# Shaping a minibinder against a DUF1488 family protein

Our target was a DUF1488 family protein from Burkholderiales. Its binding site combined strand and helix surfaces, with exposed backbone and both nonpolar and charged side chains.

The target sequence was: MHAIQMGLNPAMQAVDMVVEIDGRRVKALIPREVFELCLRSPATPEAWLRCCEEHADVLQAAIRRRFAAKPQDQVVVRSSDFGALAPDAEEAPS

We began with this 93-residue minibinder: NKKYSKPVQLGREIVKVKGKTYELETWVLPFNEGGKPKYTVVNVIVEEDEGGFLQAKPFKSFILSKKELKKFIKNQKKEFKKFKKEAIKKLKQ

The predicted pose of the binder on its target:
């Protein structure tokens, strides 16, 4: 299970991913906060794209959960999709 | 201080290389690191994929302080000209 396409979305400080779910093309927006707070990516767009490749399974799982809850052609991944990861990230950098 | 509180496009130019059209863009992406404002400046090359969708790919990026960003902006025309030259060279390969 792989992302079909991905590209930078500078206006949204995000990565756009297109994922196929049940024969449908779903567009997912992965904002900077997910990369930096949940996946511990460096603050560079190159790193965000690399992070998408390295964490494809985790990201696709989050996308599939949101799609299952509300089937839409477009979804936005949030830090709340990574609850177990987000608390550690907030405490660690203080 | 709200000026660079959201992403801002500093520069944009359409170029044609080997018959294919690209859009070169420079963006400022603000963020906070340890309570201090920081800025990712990214040079982006936008092209159309086989399906007709625009795909934006980072060409080069820098993380700048507020002071460094002000200097970068003062030299924006020179910086964009450098980006354009390097991008065209890569796209010809």
């Amino acid at each position: 299970m792989h992302a079909i396409q991905m590209g930078l979305n500078p206006a949204m400080q995000a990565v756009d991913m297109v994922v196929e779910i049940d024969g449908r093309r779903v567009k997912a927006l992965i904002p900077r906060e997910v990369f930096e707070l949940c996946l511990r990516s460096p603050a560079t767009p190159e790193a965000w794209l690399r992070c998408c490749e390295e964490h494809a399974d985790v990201l696709q799982a989050a996308i599939r959960r949101r799609f299952a809850a509300k089937p839409q052609d477009q979804v936005v991944v949030r830090s709340s999709d990574f609850g177990a990861l987000a608390p550690d990230a907030e405490e660690a950098p203080s | 201080n709200k000026k660079y509180s959201k992403p801002v496009q500093l520069g944009r130019e359409i170029v044609k290389v080997k018959g294919k059209t690209y859009e070169l863009e420079t963006w400022v992406l603000p963020f906070n690191e340890g309570g201090k404002p920081k800025y990712t400046v990214v040079n982006v090359i936008v092209e159309e994929d086989e399906g007709g969708f625009l795909q934006a790919k980072p060409f080069k990026s820098f993380i700048l302080s507020k002071k460094e960003l002000k200097k970068f902006i003062k030299n924006q025309k020179k910086e964009f000209k450098k980006f354009k030259k390097e991008a065209i060279k890569k796209l010809k390969q």

Every structure and binding outcome here was computed, and none was measured.

At the start, the binder's fourth strand lay against target L8, P45, E46 and L49, its third met target A43 and P45, and its second reached target P10, A11, Q13, R32, A43 and W48. In each round, a script mutated the best design so far, which I'll call the working design.

## 1. P7R and A56R

With P7R in a binder loop and A56R in the fourth strand, predicted binding was far weaker. Binder P7 had rested on target A11 and Q13, and binder A56 on target L8. Long, charged arginines may have suited these spots poorly, but the mutant could not be placed reliably enough to tell. We kept the starting design.

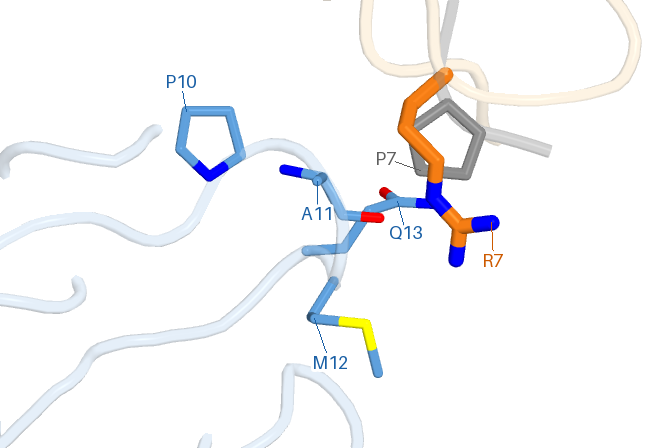
Binder P7R is shown with the old side chain in gray, the new one in orange, and target P10, A11, M12 and Q13 in blue. These views use one predicted model apiece and draw its polar contacts as dashes; the text follows the consensus of the predictions, so the two can differ.

## 2. L29W and P58F

Next came L29W in the second strand and P58F in the fourth, and the binder was predicted to bind more weakly. The tryptophan kept leucine's contacts with target P10, Q13 and W48 and added others, including a hydrogen bond to the P10 backbone. The phenylalanine, however, lost proline's hold on target P45, E46 and L49. The binder shifted, and its backbone hydrogen bond to target L8 disappeared. Neither mutation was kept.

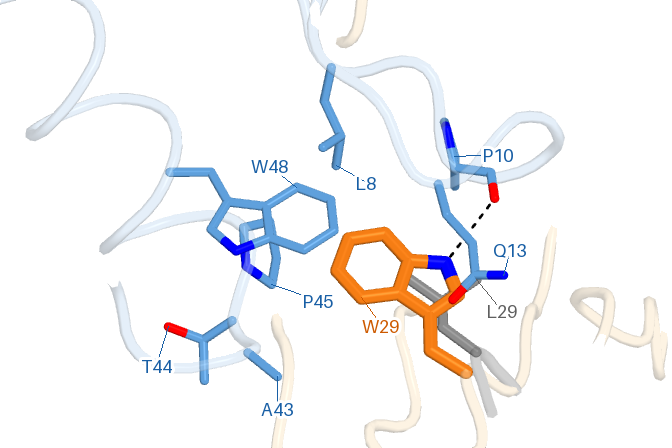
Binder L29W appears among target L8, P10, Q13, T44, P45 and W48.

## 3. A56G

A56G, alone in the fourth strand, made predicted binding stronger. Removing the methyl group gave up packing against target L8 but preserved the hydrogen bond between the two backbones. The contacts alone did not explain the gain; perhaps glycine's small size or flexibility let the backbones pair more comfortably. G56 entered the working design.

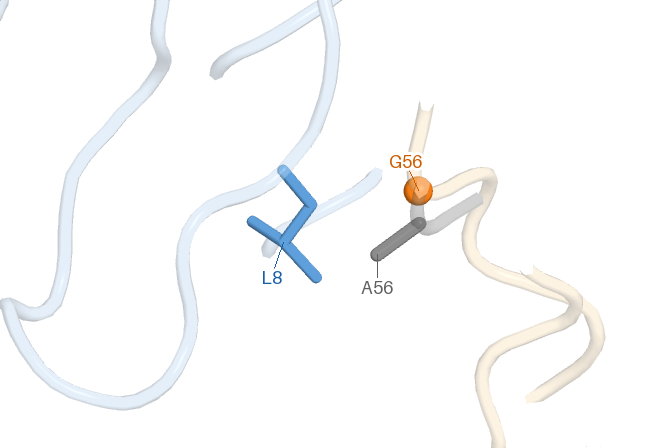
Binder A56G is drawn beside target L8.

## 4. P7L and G56N

This round combined P7L in the loop with G56N in the fourth strand, and predicted binding was much weaker. Binder P7 had touched target A11 and Q13, while the glycine had bonded to the backbone of target L8. No dependable arrangement of the complex emerged, so I can't say what replaced those contacts or which mutation mattered more. Both were dropped.

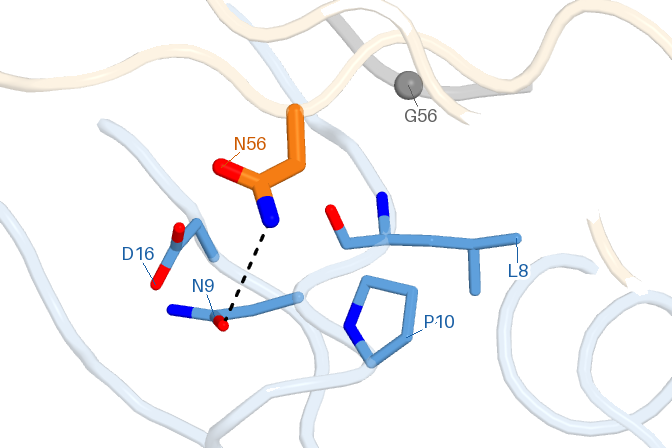
Binder G56N is shown with target L8, N9, P10 and D16.

## 5. Q55F and P58I

With Q55F and P58I, both in the fourth strand, the design was predicted to bind more tightly. Glutamine had touched target M6 and hydrogen-bonded to its backbone. Phenylalanine traded that bond for broader packing across target Q5, M6, G7 and V18. Isoleucine retained proline's partners, target P45, E46 and L49, and also reached L8.

Both new residues favor strands and offer nonpolar surface, which plausibly helped, though their contributions could not be separated. Elsewhere, binder D49 gained a salt bridge to target R25, while binder L29 and P30 let go of target Q13. We carried both mutations forward.

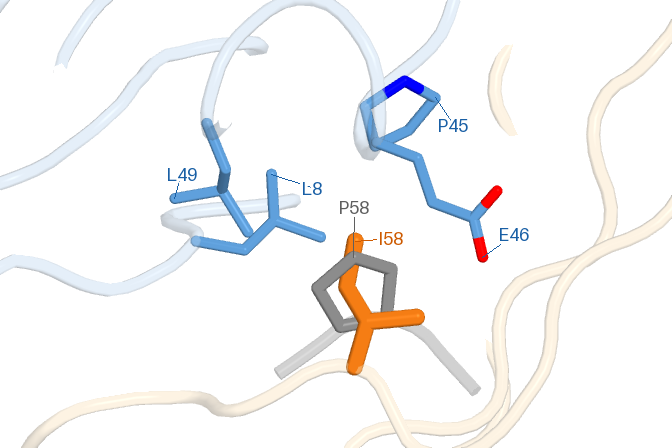
Binder P58I appears with target L8, P45, E46 and L49.

## 6. V44A

Predicted binding became weaker with V44A in the third strand. Valine had only grazed target L8 and P10, and alanine made no lasting contact. Even that light touch may have been useful, or valine, a good strand former, may have supported the binder's own sheet. The working design kept V44.

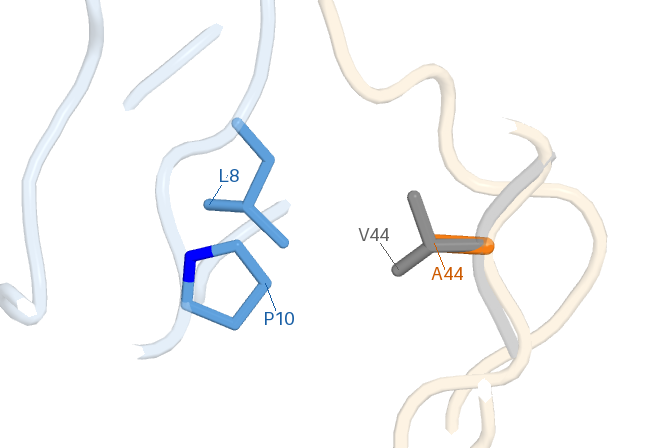
Binder V44A is drawn near target L8 and P10.

## 7. D49E and G56H

D49E in the third strand and G56H in the fourth together weakened predicted binding. Aspartate had packed against target Q5 and formed a salt bridge with target R25; the longer glutamate merely brushed Q5. Histidine kept the backbone bond to target L8, added another hydrogen bond there, and leaned on target L8 and P10. Meanwhile, binder L29 lost target W48. Either mutation could have been responsible, and neither was retained.

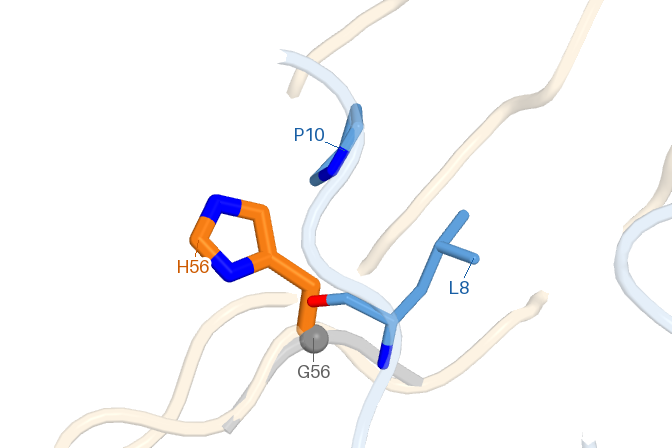
Binder G56H is shown alongside target L8 and P10.

## 8. P7F and V42Y

The design carrying P7F in the loop and V42Y in the third strand was predicted to bind far more weakly. Where proline had met target A11 and Q13, phenylalanine reached P10, Q13, P45 and W48. Tyrosine left valine's partner, target L8, for P45 and E46, hydrogen-bonding to the latter. The whole binder moved, and its L29 lost target P10 and W48. The added bulk seemed to win local contacts at the expense of the overall fit. We discarded the pair.

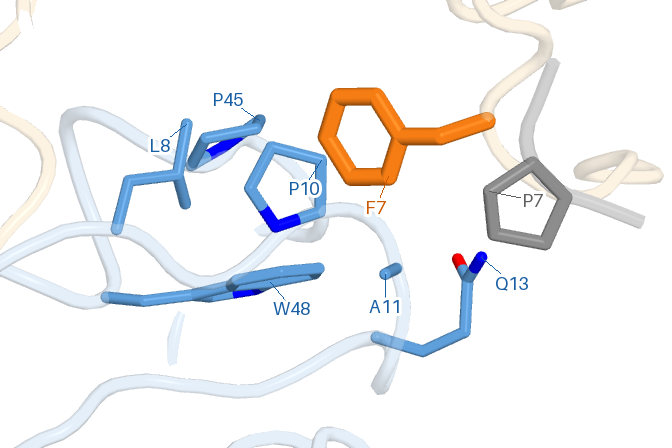
Binder P7F appears among target L8, P10, A11, Q13, P45 and W48.

## 9. G51M and I58V

Pairing G51M in a loop with I58V in the fourth strand gave weaker predicted binding. Methionine settled against target R25, which glycine had hardly reached. Valine, one carbon smaller than isoleucine, held on to target L8, E46 and L49 but lost P45, and binder L29 lost target W48. Thinner packing on this helical patch was a plausible cause, although I58V was never tested alone. The working design stood.

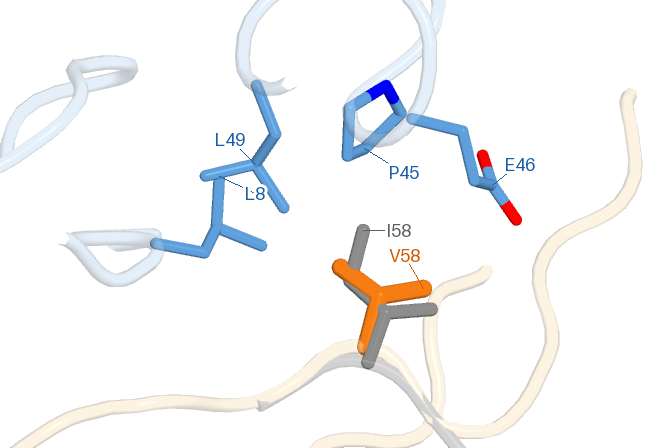
Binder I58V is drawn with target L8, P45, E46 and L49.

## 10. G56L

G56L changed only the fourth-strand glycine, and predicted binding was far weaker. The backbone bond to target L8 survived, and leucine added packing against target L8 and P10. As with alanine, then, more contact came with a poorer prediction. I would infer that a side chain here interfered with how the two backbones met. Size was probably not everything, since the histidine mutant in round 7 had suffered less. Glycine stayed.

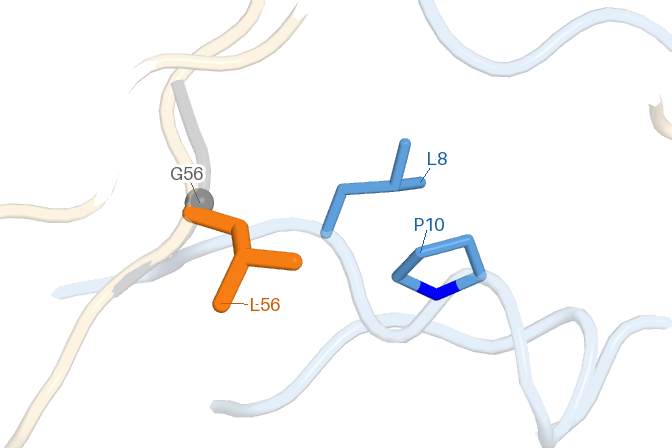
Binder G56L is shown next to target L8 and P10.

## 11. F31W and V42I

F31W in the second strand and V42I in the third produced a design predicted to bind much more weakly. Tryptophan added target T44 to the existing contact with A43, and isoleucine added target P45 to the contact with L8. Binder L29, however, lost target P10. Crowding was possible, but these modest changes did not explain so large a drop. Both mutations were set aside.

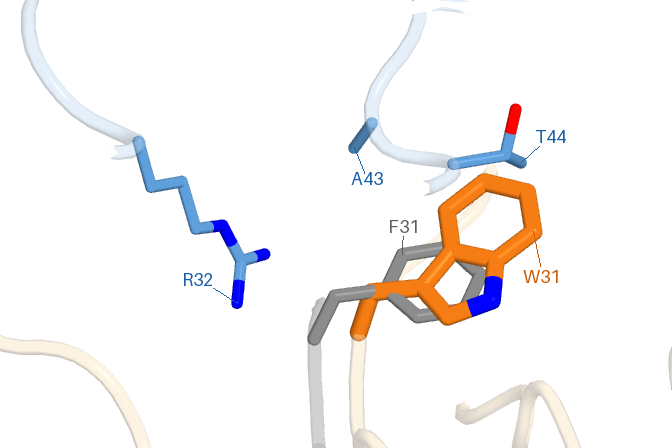
Binder F31W appears with target R32, A43 and T44.

## 12. P7A and G51F

Two loop mutations, P7A and G51F, made predicted binding stronger. Alanine kept proline's contact with target Q13 and gave up A11. Nearby, binder S5 gained a backbone hydrogen bond to target Q13, and binder Y4 settled against target R32 and E33. Phenylalanine lay against target R25, which glycine had only skimmed, while binder D49 lost its contacts with target Q5 and R25.

Removing proline may have freed the loop, and an aromatic ring can pack well on arginine, but this round could not divide the credit. Both mutations joined the working design.

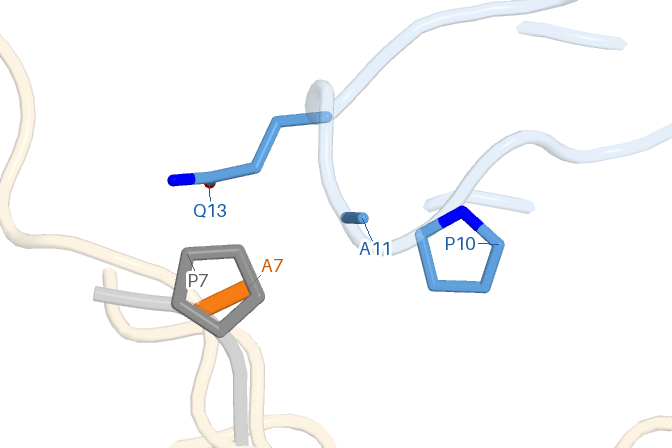
Binder P7A is drawn beside target P10, A11 and Q13.

## 13. L54K and I73V

L54K in the fourth strand and I73V in the binder's helix left predicted binding about the same. Leucine had lightly touched target D16 and K27. Lysine only brushed D16, forming no salt bridge despite the opposite charge. Binder position 73 had no stable target contact before or after. We kept neither mutation.

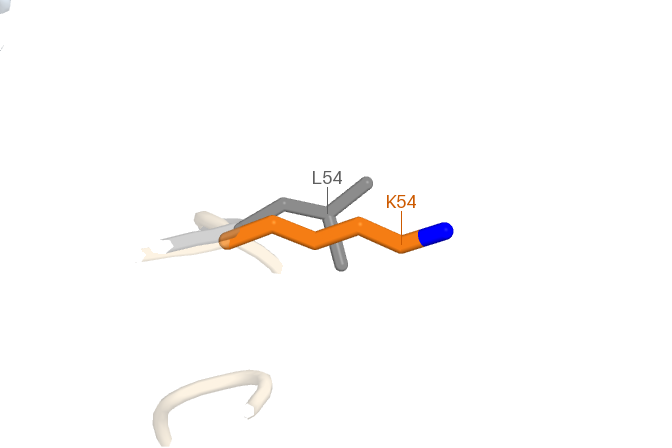
Binder L54K is shown with no target residue close enough to be drawn.

## 14. K6M and F53E

With K6M in a loop and F53E in the fourth strand, predicted binding was essentially unchanged. Binder position 6 remained at the fringe of target Q13. Glutamate exchanged phenylalanine's packing on target V18, R25 and K27 for a salt bridge to K27, and binder D49 regained its bridge to target R25. Charge pairing may have made up for the lost packing. The working design stayed as it was.

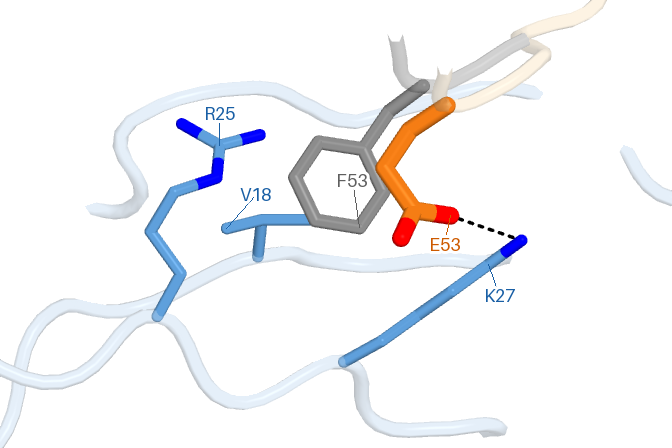
Binder F53E appears with target V18, R25 and K27.

## 15. K89A

The helix mutation K89A was predicted to leave the design binding about as tightly as before. Neither lysine nor alanine steadily engaged the target, so this positive charge apparently contributed little to the interface. It was not carried forward.

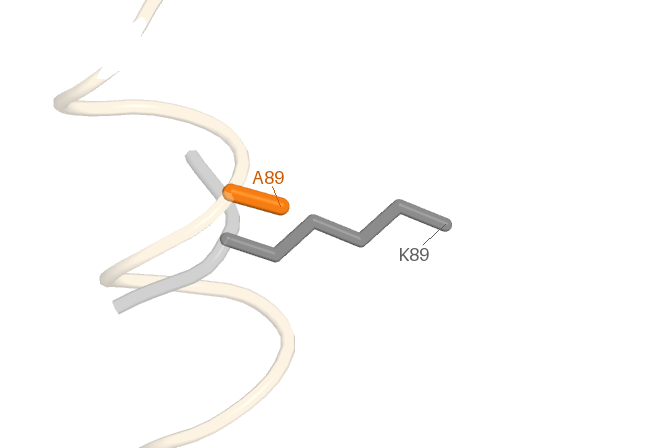
Binder K89A is drawn without target residues, as none lies close enough.

## 16. Q76S

Q76S, also in the helix, made no appreciable difference to predicted binding. One polar side chain replaced another, and neither had a persistent partner on the target, which probably explained the tolerance. The working design retained Q76.

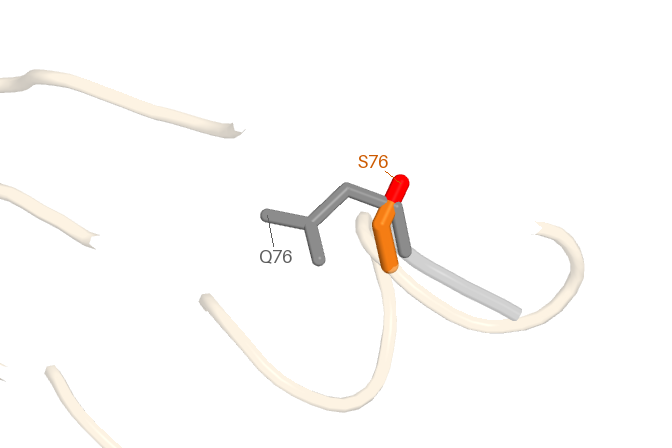
Binder Q76S is shown with no target residue near enough to include.

## 17. L54K

On its own, L54K in the fourth strand left predicted binding roughly level. Once again, glancing contacts with target D16 and K27 became a glancing contact with D16 alone. This suggested that round 13 had not concealed two opposing effects. Leucine remained.

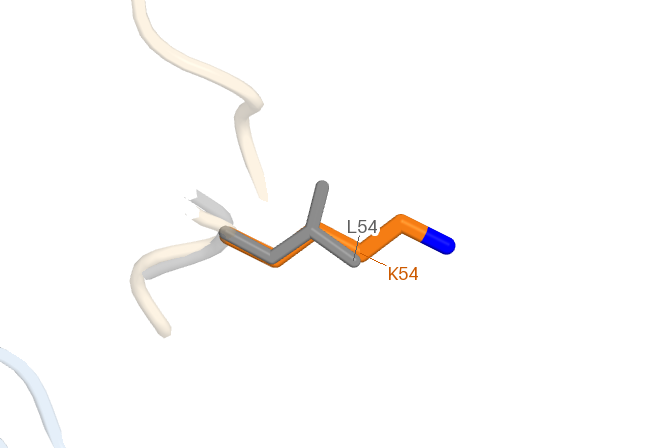
Binder L54K appears alone, with the target too distant to be drawn.

## 18. F51E and N75K

After F51E in the loop and N75K in the helix, predicted binding was much the same. Glutamate packed against target R25, as phenylalanine had. Binder D49 recovered its salt bridge to that arginine, while binder F53 lost target K27. Binder position 75 made no steady contact in either form. An aromatic ring therefore seemed dispensable at binder position 51. Neither mutation was adopted.

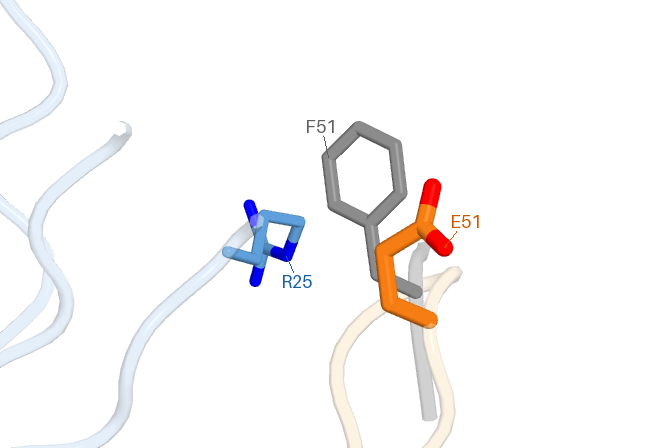
Binder F51E is shown beside target R25.

## What this target wanted from a binder

The best design overall came from round 12 and carried P7A, G51F, Q55F, A56G and P58I. It was predicted to bind far more tightly than the starting design, with a confidently modelled interface.

Its sequence was: NKKYSKAVQLGREIVKVKGKTYELETWVLPFNEGGKPKYTVVNVIVEEDEFGFLFGKIFKSFILSKKELKKFIKNQKKEFKKFKKEAIKKLKQ

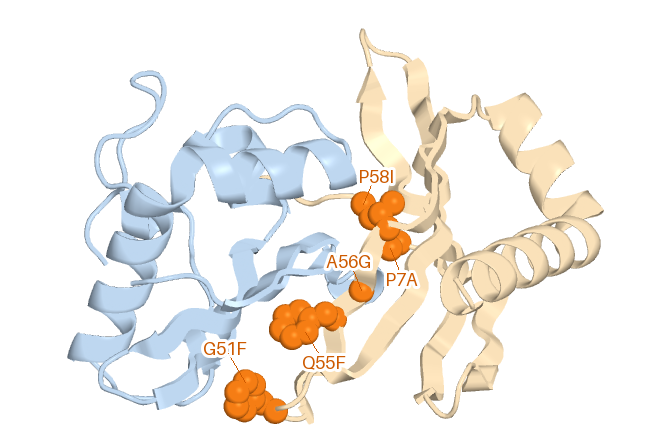
The whole final complex is shown with the target in pale blue, the binder in pale orange, and side chains that differ from the start as orange spheres.

The predictions favored a fourth strand with glycine at binder position 56, bonded backbone to backbone with target L8. On either side, they favored nonpolar packing, introduced as a pair: aromatic binder F55 across target Q5, M6, G7 and V18, and branched binder I58 against target L8, P45, E46 and L49.

Around that core, binder W27 covered target P10 and A11, binder L29 met target P45 and W48, and binder S61 hydrogen-bonded to target E46. Valine was preferred to alanine at binder position 44. A small alanine at binder position 7 did well in combination, with neighboring Y4 and S5 engaging the target. Near target R25 and K27, binder positions 51 and 53 each tolerated either an aromatic or an acidic side chain, while the mutations tried in the binder's helix made little difference.

The predictions argued against adding a side chain at binder position 56. They also cautioned, from paired mutations only, against greater bulk at binder positions 7, 29, 31 and 42, and against phenylalanine or valine at 58. Larger side chains often gained contacts while others were lost elsewhere, and the favored designs were those in which the interface appeared to fit as a whole.